Engineer: The target is the Receptor L-domain domain-containing protein of Necator americanus, possibly just one domain of it: MLVMSSDTVSEAEMNAVCSKAVYMEICIVIRSSSFKSFKCPYLRELKSCKPGVPAIRIVGNPLLTDVSISKTLLYRVGTLEVRGNPNLSERSIMELKRLCPECIIRRQP

The starting binder is a nanobody, numbered sequentially along its chain: QVQLVESGGGLVQAGGSLRLSCAASGFTIKNRAAAWYRQAPGKEREWVAAIFSKNGEIKYADSVKGRFTISRDNAKNTVYLQMNSLKPEDTAVYYCYVFDDDAYWGQGTQVTVSA

The two are predicted to dock like this:
């Protein structure tokens, strides 16, 4: 079970990992952090580290403005949770909602 | 019930100071991310200052660096924004934000800085 958390991994380190990733079986948690961006430009397949848990959870980040995940993602319901990020751009929200319409994705709670 | 209540806003002349308070009830702010945002008439809400969960890291918007200080008093369950050297451009409704499993917002407190 692979987990990466903003509590232990820096913004630069986490983005460096996701910037190269094509396939991940992982739980990424970006929570209450100073992160400004999170980008996975080549990600094609994403599976959660654990059943019933989102693969990517981005919650409560005051400065986060940009989240980008590859349009080519072969994606499954419930793998993203993005909420409580007041500065997150409308474009990021719209693109994420298009990737996973049934995921919890909103700028506010 | 969870509640954030801002206070300390008011009218002040340019160059003056104000201290905003954001008192939390129904949850503990210790180790939570907390931030201040502001919204001037006709403008979008903008971030001002934040204190983060990890190691108490603090960041400020460029427009307020050196003039504003965010702090947290865990014993009083309160987040503060000390605003010094106030400018008319700082006039806005100031909002407190805290994240604790969900995002919580205060009602806002008006700050008006006259020339």
């Amino acid at each position: 079970m692979l987990v990466m958390s903003s509590d232990t991994v820096s913004e630069a380190e986490m983005n460096a990992v996701c910037s190269k990733a094509v396939y991940m079986e992982i739980c990424i948690v970006i929570r209450s952090s100073s992160f400004k961006s999170f980008k996975c430009p080549y990600l094609r397949e994403l599976k959660s580290c654990k059943p019933g848990v989102p693969a990517i959870r981005i919650v409560g980040n005051p400065l986060l403005t940009d989240v980008s995940i590859s349009k080519t993602l072969l994606y499954r319901v419930g793998t993203l949770e993005v909420r409580g990020n007041p500065n997150l751009s409308e474009r990021s929200i719209m693109e994420l909602k298009r990737l996973c319409p049934e995921c919890i994705i909103r700028r506010q709670p | 019930q969870v509640q954030l209540v801002e206070s300390g806003g008011g009218l002040v002349q340019a160059g003056g100071s104000l201290r905003l308070s954001c008192a939390a009830s129904g949850f503990t702010i210790k180790n939570r991310a907390a931030a201040w945002y502001r919204q001037a008439p006709g403008k979008e809400r903008e971030w001002v200052a934040a204190i983060f969960s990890k190691n108490g890291e603090i960041k400020y918007a460029d427009s307020v660096k050196g003039r504003f200080t965010i702090s947290r008093d865990n014993a009083k369950n309160t987040v503060y924004l000390q605003m010094n050297s106030l400018k008319p451009e700082d006039t806005a409704v100031y909002y407190c934000y805290v994240f604790d499993d969900d995002a919580y917002w205060g009602q806002g407190t008006q700050v008006t800085v006259s020339a």

Where do they meet?

Analyst: The site spans target loops carrying D7, S32 to S34, G60 to L63, G84, P86 and P109, beside strands bearing R31, R57, V59 and R83. All structures and outcomes here are computed, and none is confirmed by experiment.

Engineer: Binder A103, in CDR3, rests against target P109. How does A103S look for binding?

Analyst: Very poor; predicted binding deteriorates sharply. Serine still meets P109, but binder D102 loses its salt bridge to target R83, while binder D100 gains one to target R31. The added hydroxyl may unsettle the loop.

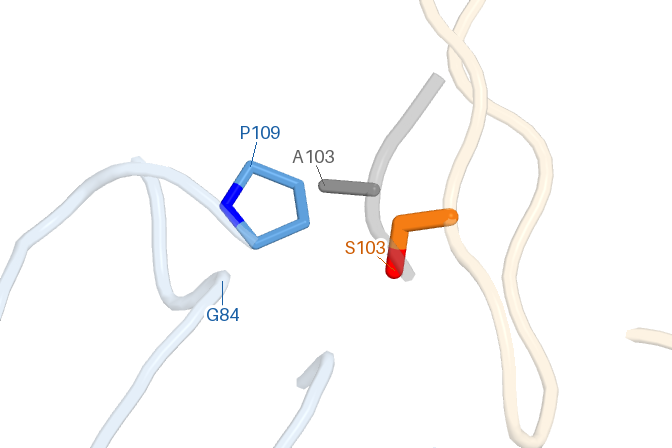
A103S near target G84 and P109, with the old side chain gray, the new one orange and target residues blue. Dashes in these pictures mark polar contacts in a single prediction; the description keeps to bonds found in a majority of the models.

Engineer: The next candidate pairs A33Y with A103Q. In CDR1, A33 touches target S32, while A103 touches target P109. Is that a stronger binder, a weaker one, or no different?

Analyst: Much weaker, by prediction, and no reliable bound arrangement emerges. Either larger side chain could crowd the interface, but their effects can't be separated.

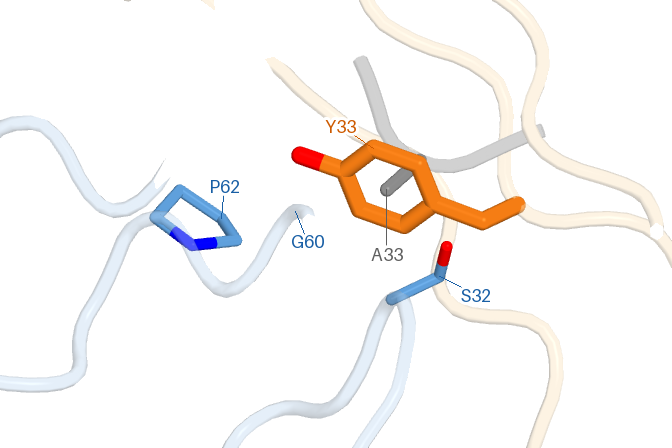
A33Y with target S32, G60 and P62.

Engineer: F52, in CDR2, lies against target S33, S34, P62 and L63. Would F52N strengthen the grip?

Analyst: No, the modelled grip weakens greatly, and the binder can't be placed with confidence. A small polar amide is probably a poor cover for the target's nonpolar proline and leucine.

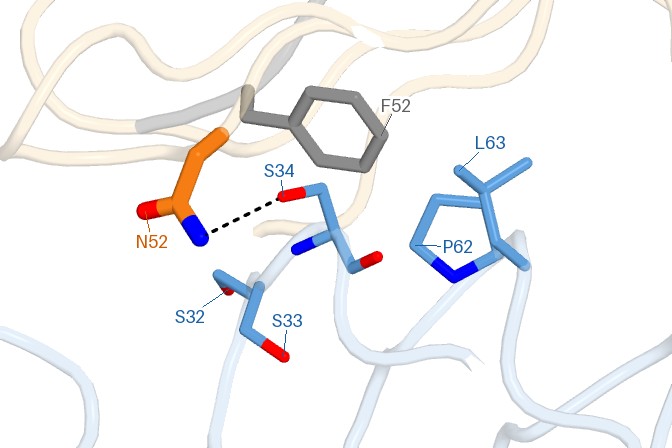
F52N with target S32, S33, S34, P62 and L63.

Engineer: E57, also in CDR2, hydrogen bonds to target S34. What is the outlook for E57Y?

Analyst: Poor; predicted binding declines. Tyrosine leans on S34 without the hydrogen bond, and binder K59 loses touch with that serine. The carboxylate seems a better partner for its hydroxyl.

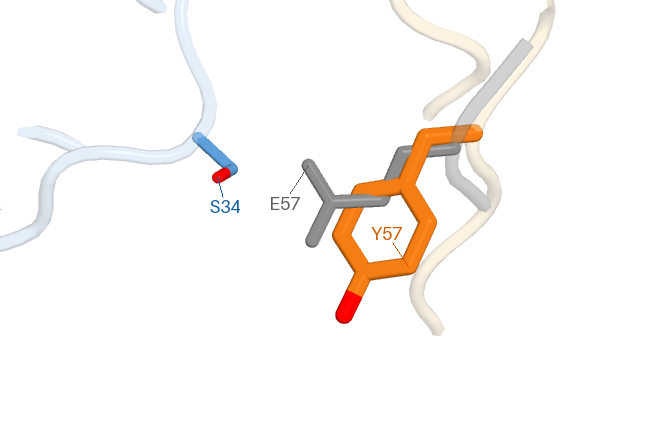
E57Y beside target S34.

Engineer: Take F52L with K59Y. F52 covers target S33, S34, P62 and L63; K59, in CDR2, touches target S34 and L63, near the like-charged K36. Stronger, weaker or unchanged?

Analyst: About unchanged in the prediction, so the start remains the working design. Leucine keeps S33, S34 and P62 but misses L63, which tyrosine touches along with S34. The charge repulsion goes, but so does binder E57's hydrogen bond. Gains and losses may cancel.

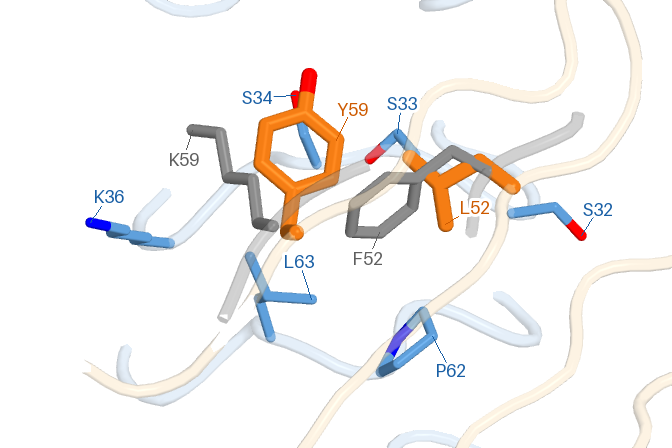
F52L and K59Y with target S32, S33, S34, K36, P62 and L63.

Engineer: F99, in CDR3, sits on target V59 and G60. Would F99L tighten the hold?

Analyst: No, the computed hold is far weaker. No dependable structure of the complex emerges, so there are no contacts to explain why.

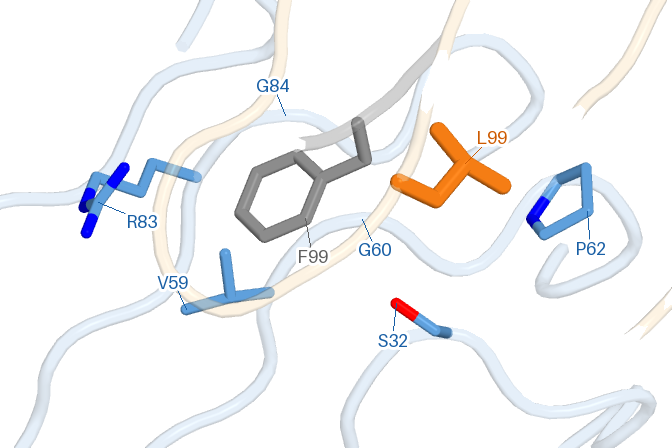
F99L with target S32, V59, G60, P62, R83 and G84.

Engineer: K59 touches target S34 and L63 near K36, and the backbone of D101, in CDR3, hydrogen bonds to target R83. How does K59N with D101T look?

Analyst: Promising: predicted binding improves, and this becomes the working design. Asparagine touches only L63, threonine keeps the backbone bond, and binder K54 stops packing against target D7. Removing a positive charge near K36 could help, though this candidate alone can't divide the credit.

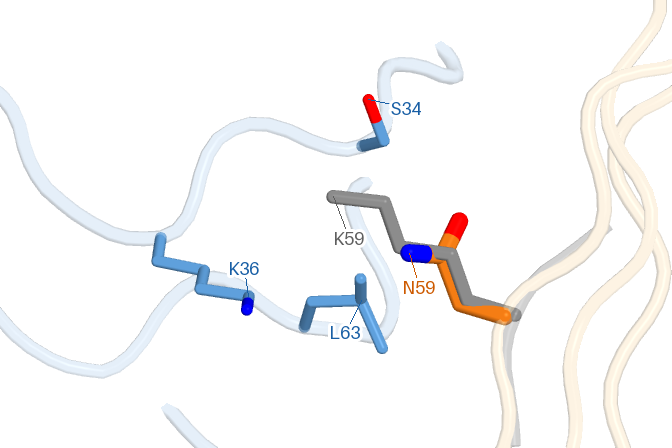
K59N with target S34, K36 and L63.

Engineer: N59 now touches target L63. Where does the reversal N59K fall: stronger, weaker or the same?

Analyst: Weaker, as modelled, although lysine regains S34 alongside L63. Since T101 stays, this suggests asparagine contributes to the preceding gain, perhaps by being neutral.

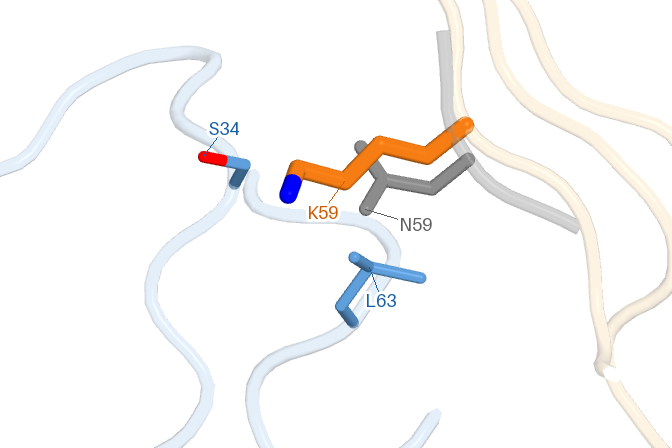
N59K with target S34 and L63.

Engineer: A50, in CDR2, touches target P62. Y97, in CDR3, lies against target P62 and P86 and hydrogen bonds to the G84 backbone. Would A50T with Y97W strengthen the grip?

Analyst: No, the predicted grip weakens. Threonine keeps P62, and tryptophan adds target G60 but drops the G84 bond. Binder A35 loses P62, while binder K54 gains a salt bridge to target D7. The missing hydroxyl may matter, but neither change is isolated.

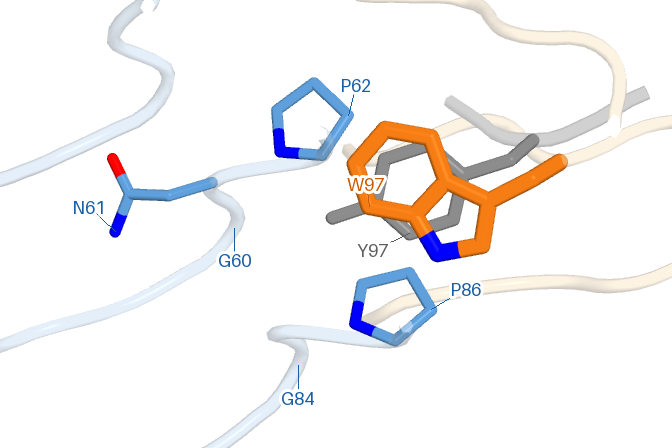
Y97W with target G60, N61, P62, G84 and P86.

Engineer: T101 bonds to target R83 through its backbone. How does T101R look?

Analyst: Unremarkable, with predicted binding about level, so threonine stays. Arginine keeps the same bond, which probably depends little on the side chain.

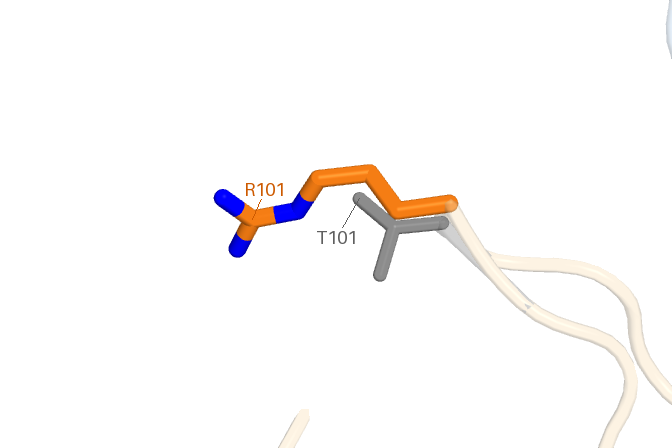
T101R, with no target residue close enough to be drawn.

Engineer: Binder R32, in CDR1, has no consistent contact with the target. Is R32G stronger, weaker or no different?

Analyst: A stronger binder in the prediction, and the new working design. Glycine only grazes target S32, but binder R45 gains a hydrogen bond to the target's P86 backbone, and binder K54 to the S6 and D7 backbone. The benefit looks indirect, perhaps from a more flexible loop or less positive charge facing an arginine-rich site.

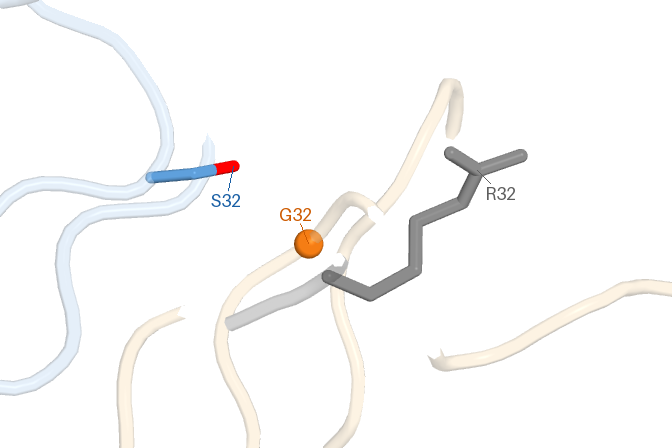
R32G beside target S32.

Engineer: N59 still touches target L63. With G32 in place, would N59K improve the hold?

Analyst: No, predicted binding stays roughly where it was, and asparagine remains. Lysine touches just L63 this time. Asparagine's advantage seems to depend on its surroundings, so charge alone doesn't explain it.

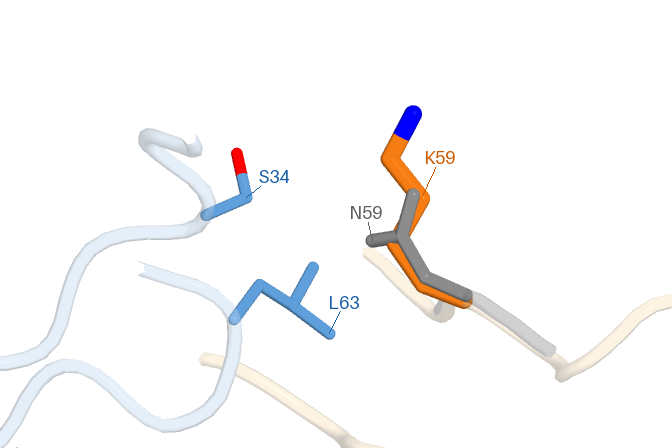
N59K in the G32 design, with target S34 and L63.

Engineer: F99 still sits on target V59 and G60. What are the prospects for F99A?

Analyst: Promising: computed binding improves, and the change joins the working design. Alanine touches target S32 and G60. Binder Y97 now reaches G60 and hydrogen bonds to the target backbone at G60 and N61, although binder R45 loses its bond and binder A50 and F52 shed some packing. The vacated space may let tyrosine settle closer. Leucine fared badly in the starting design, so smaller isn't automatically better; shape or context may count.

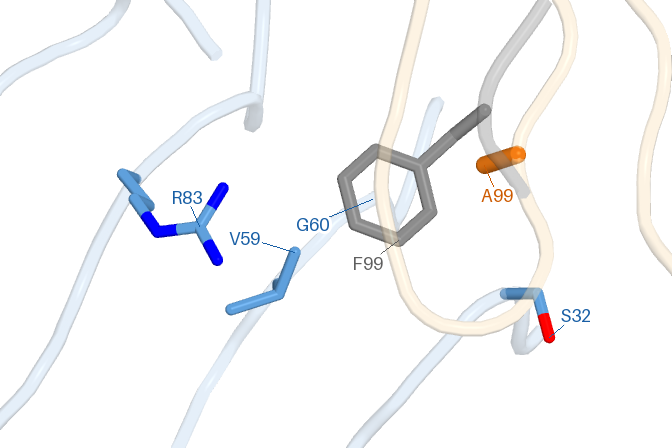
F99A with target S32, V59, G60 and R83.

Engineer: Binder G32 only brushes target S32. Which bin does G32K go in: stronger, weaker or unchanged?

Analyst: Weaker, by prediction. Lysine hardly meets S32 either. Backbone bonds appear from binder A33 and A99 to target S32, and from binder T101 to target R83, but binder Y97 loses its hold on G60 and N61. Like arginine, a long positive side chain here seems to shift the fit unfavorably.

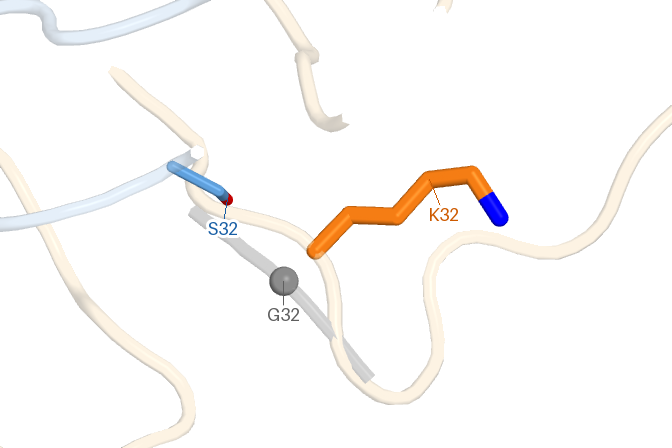
G32K beside target S32.

Engineer: Y97 hydrogen bonds to the target backbone at G60, N61 and G84, and rests on G60, P62 and P86. Would Y97M strengthen the grip?

Analyst: No, the modelled grip loosens. Methionine preserves the packing but none of those hydrogen bonds. Binder D102 also loses a salt bridge to target R57, while binder K54 gains a bond to the target's D7 backbone. Nonpolar contact alone appears insufficient here.

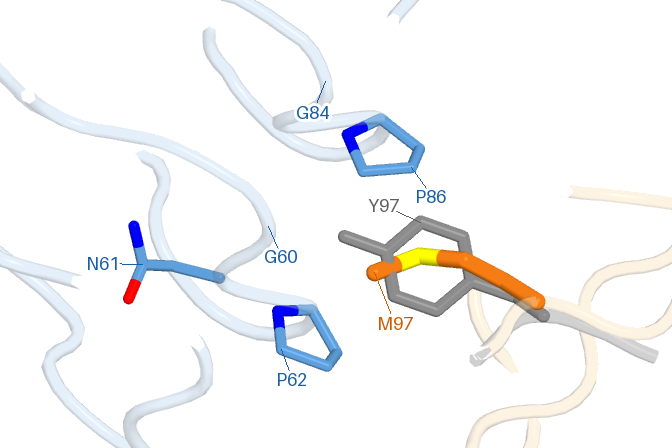
Y97M with target G60, N61, P62, G84 and P86.

Engineer: Y97 has those same contacts, and T101 now touches target R31, its backbone bonding to target R57. How does Y97T with T101Y look?

Analyst: Very poor; predicted binding falls steeply. Y101 keeps that position's contacts, but T97 merely skims P86. Again the D102 bridge to R57 goes and the K54 bond to D7 appears. Threonine is probably too short to replace tyrosine at 97, though the paired change prevents firm attribution.

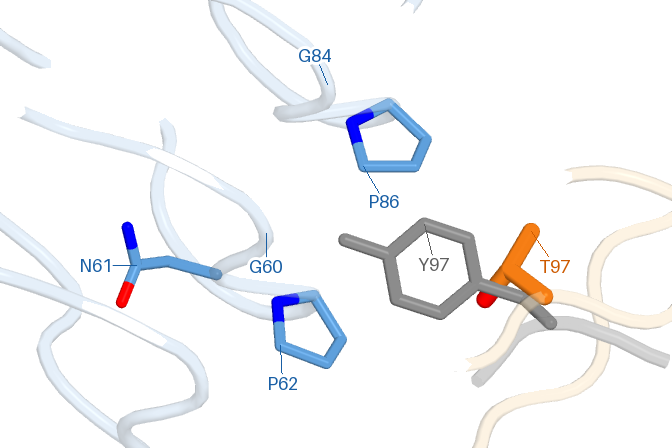
Y97T with target G60, N61, P62, G84 and P86.

Engineer: Which design comes out best overall?

Analyst: The one carrying R32G, K59N, F99A and D101T. It is predicted to bind far better than the start, with a confidently modelled interface: QVQLVESGGGLVQAGGSLRLSCAASGFTIKNGAAAWYRQAPGKEREWVAAIFSKNGEINYADSVKGRFTISRDNAKNTVYLQMNSLKPEDTAVYYCYVADTDAYWGQGTQVTVSA

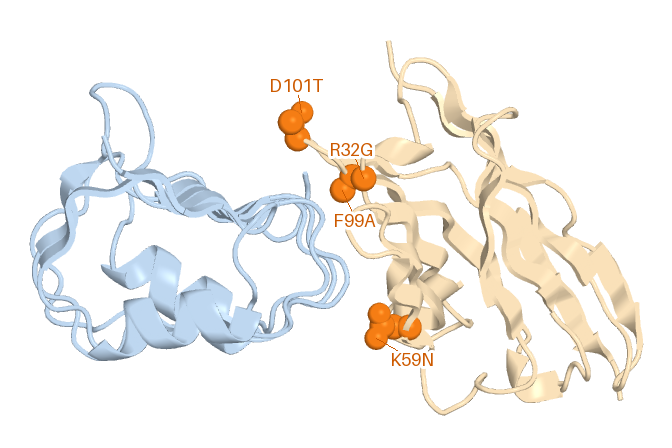
The whole final complex, with the target pale blue, the binder pale orange and side chains that differ from the start as orange spheres.

Engineer: So what does this target want from a binder?

Analyst: The predictions favor tyrosine at binder 97, its ring against target P62 and P86, with hydrogen bonds to the nearby backbone. They favor alanine at 99 and glycine at 32, apparently to let that tyrosine settle. Position 52 suits a large nonpolar side chain over P62 and L63, and glutamate at 57 partners target S34.

In the final model, the binder's framework aromatics Y37, W47 and W105 cover target P62, L63, P86 and P109, while its acidic D100 and D102 pair with target R31, R57 and R83. None of these binder residues is varied, so their importance is inferred. Position 101 looks fairly tolerant, and asparagine at 59 helps only in some contexts.

The predictions argue against long positive side chains at 32, a small polar one at 52, tyrosine at 57, leucine at 99 and replacing Y97. They also discourage serine at 103 and enlarging A33 and A103 together.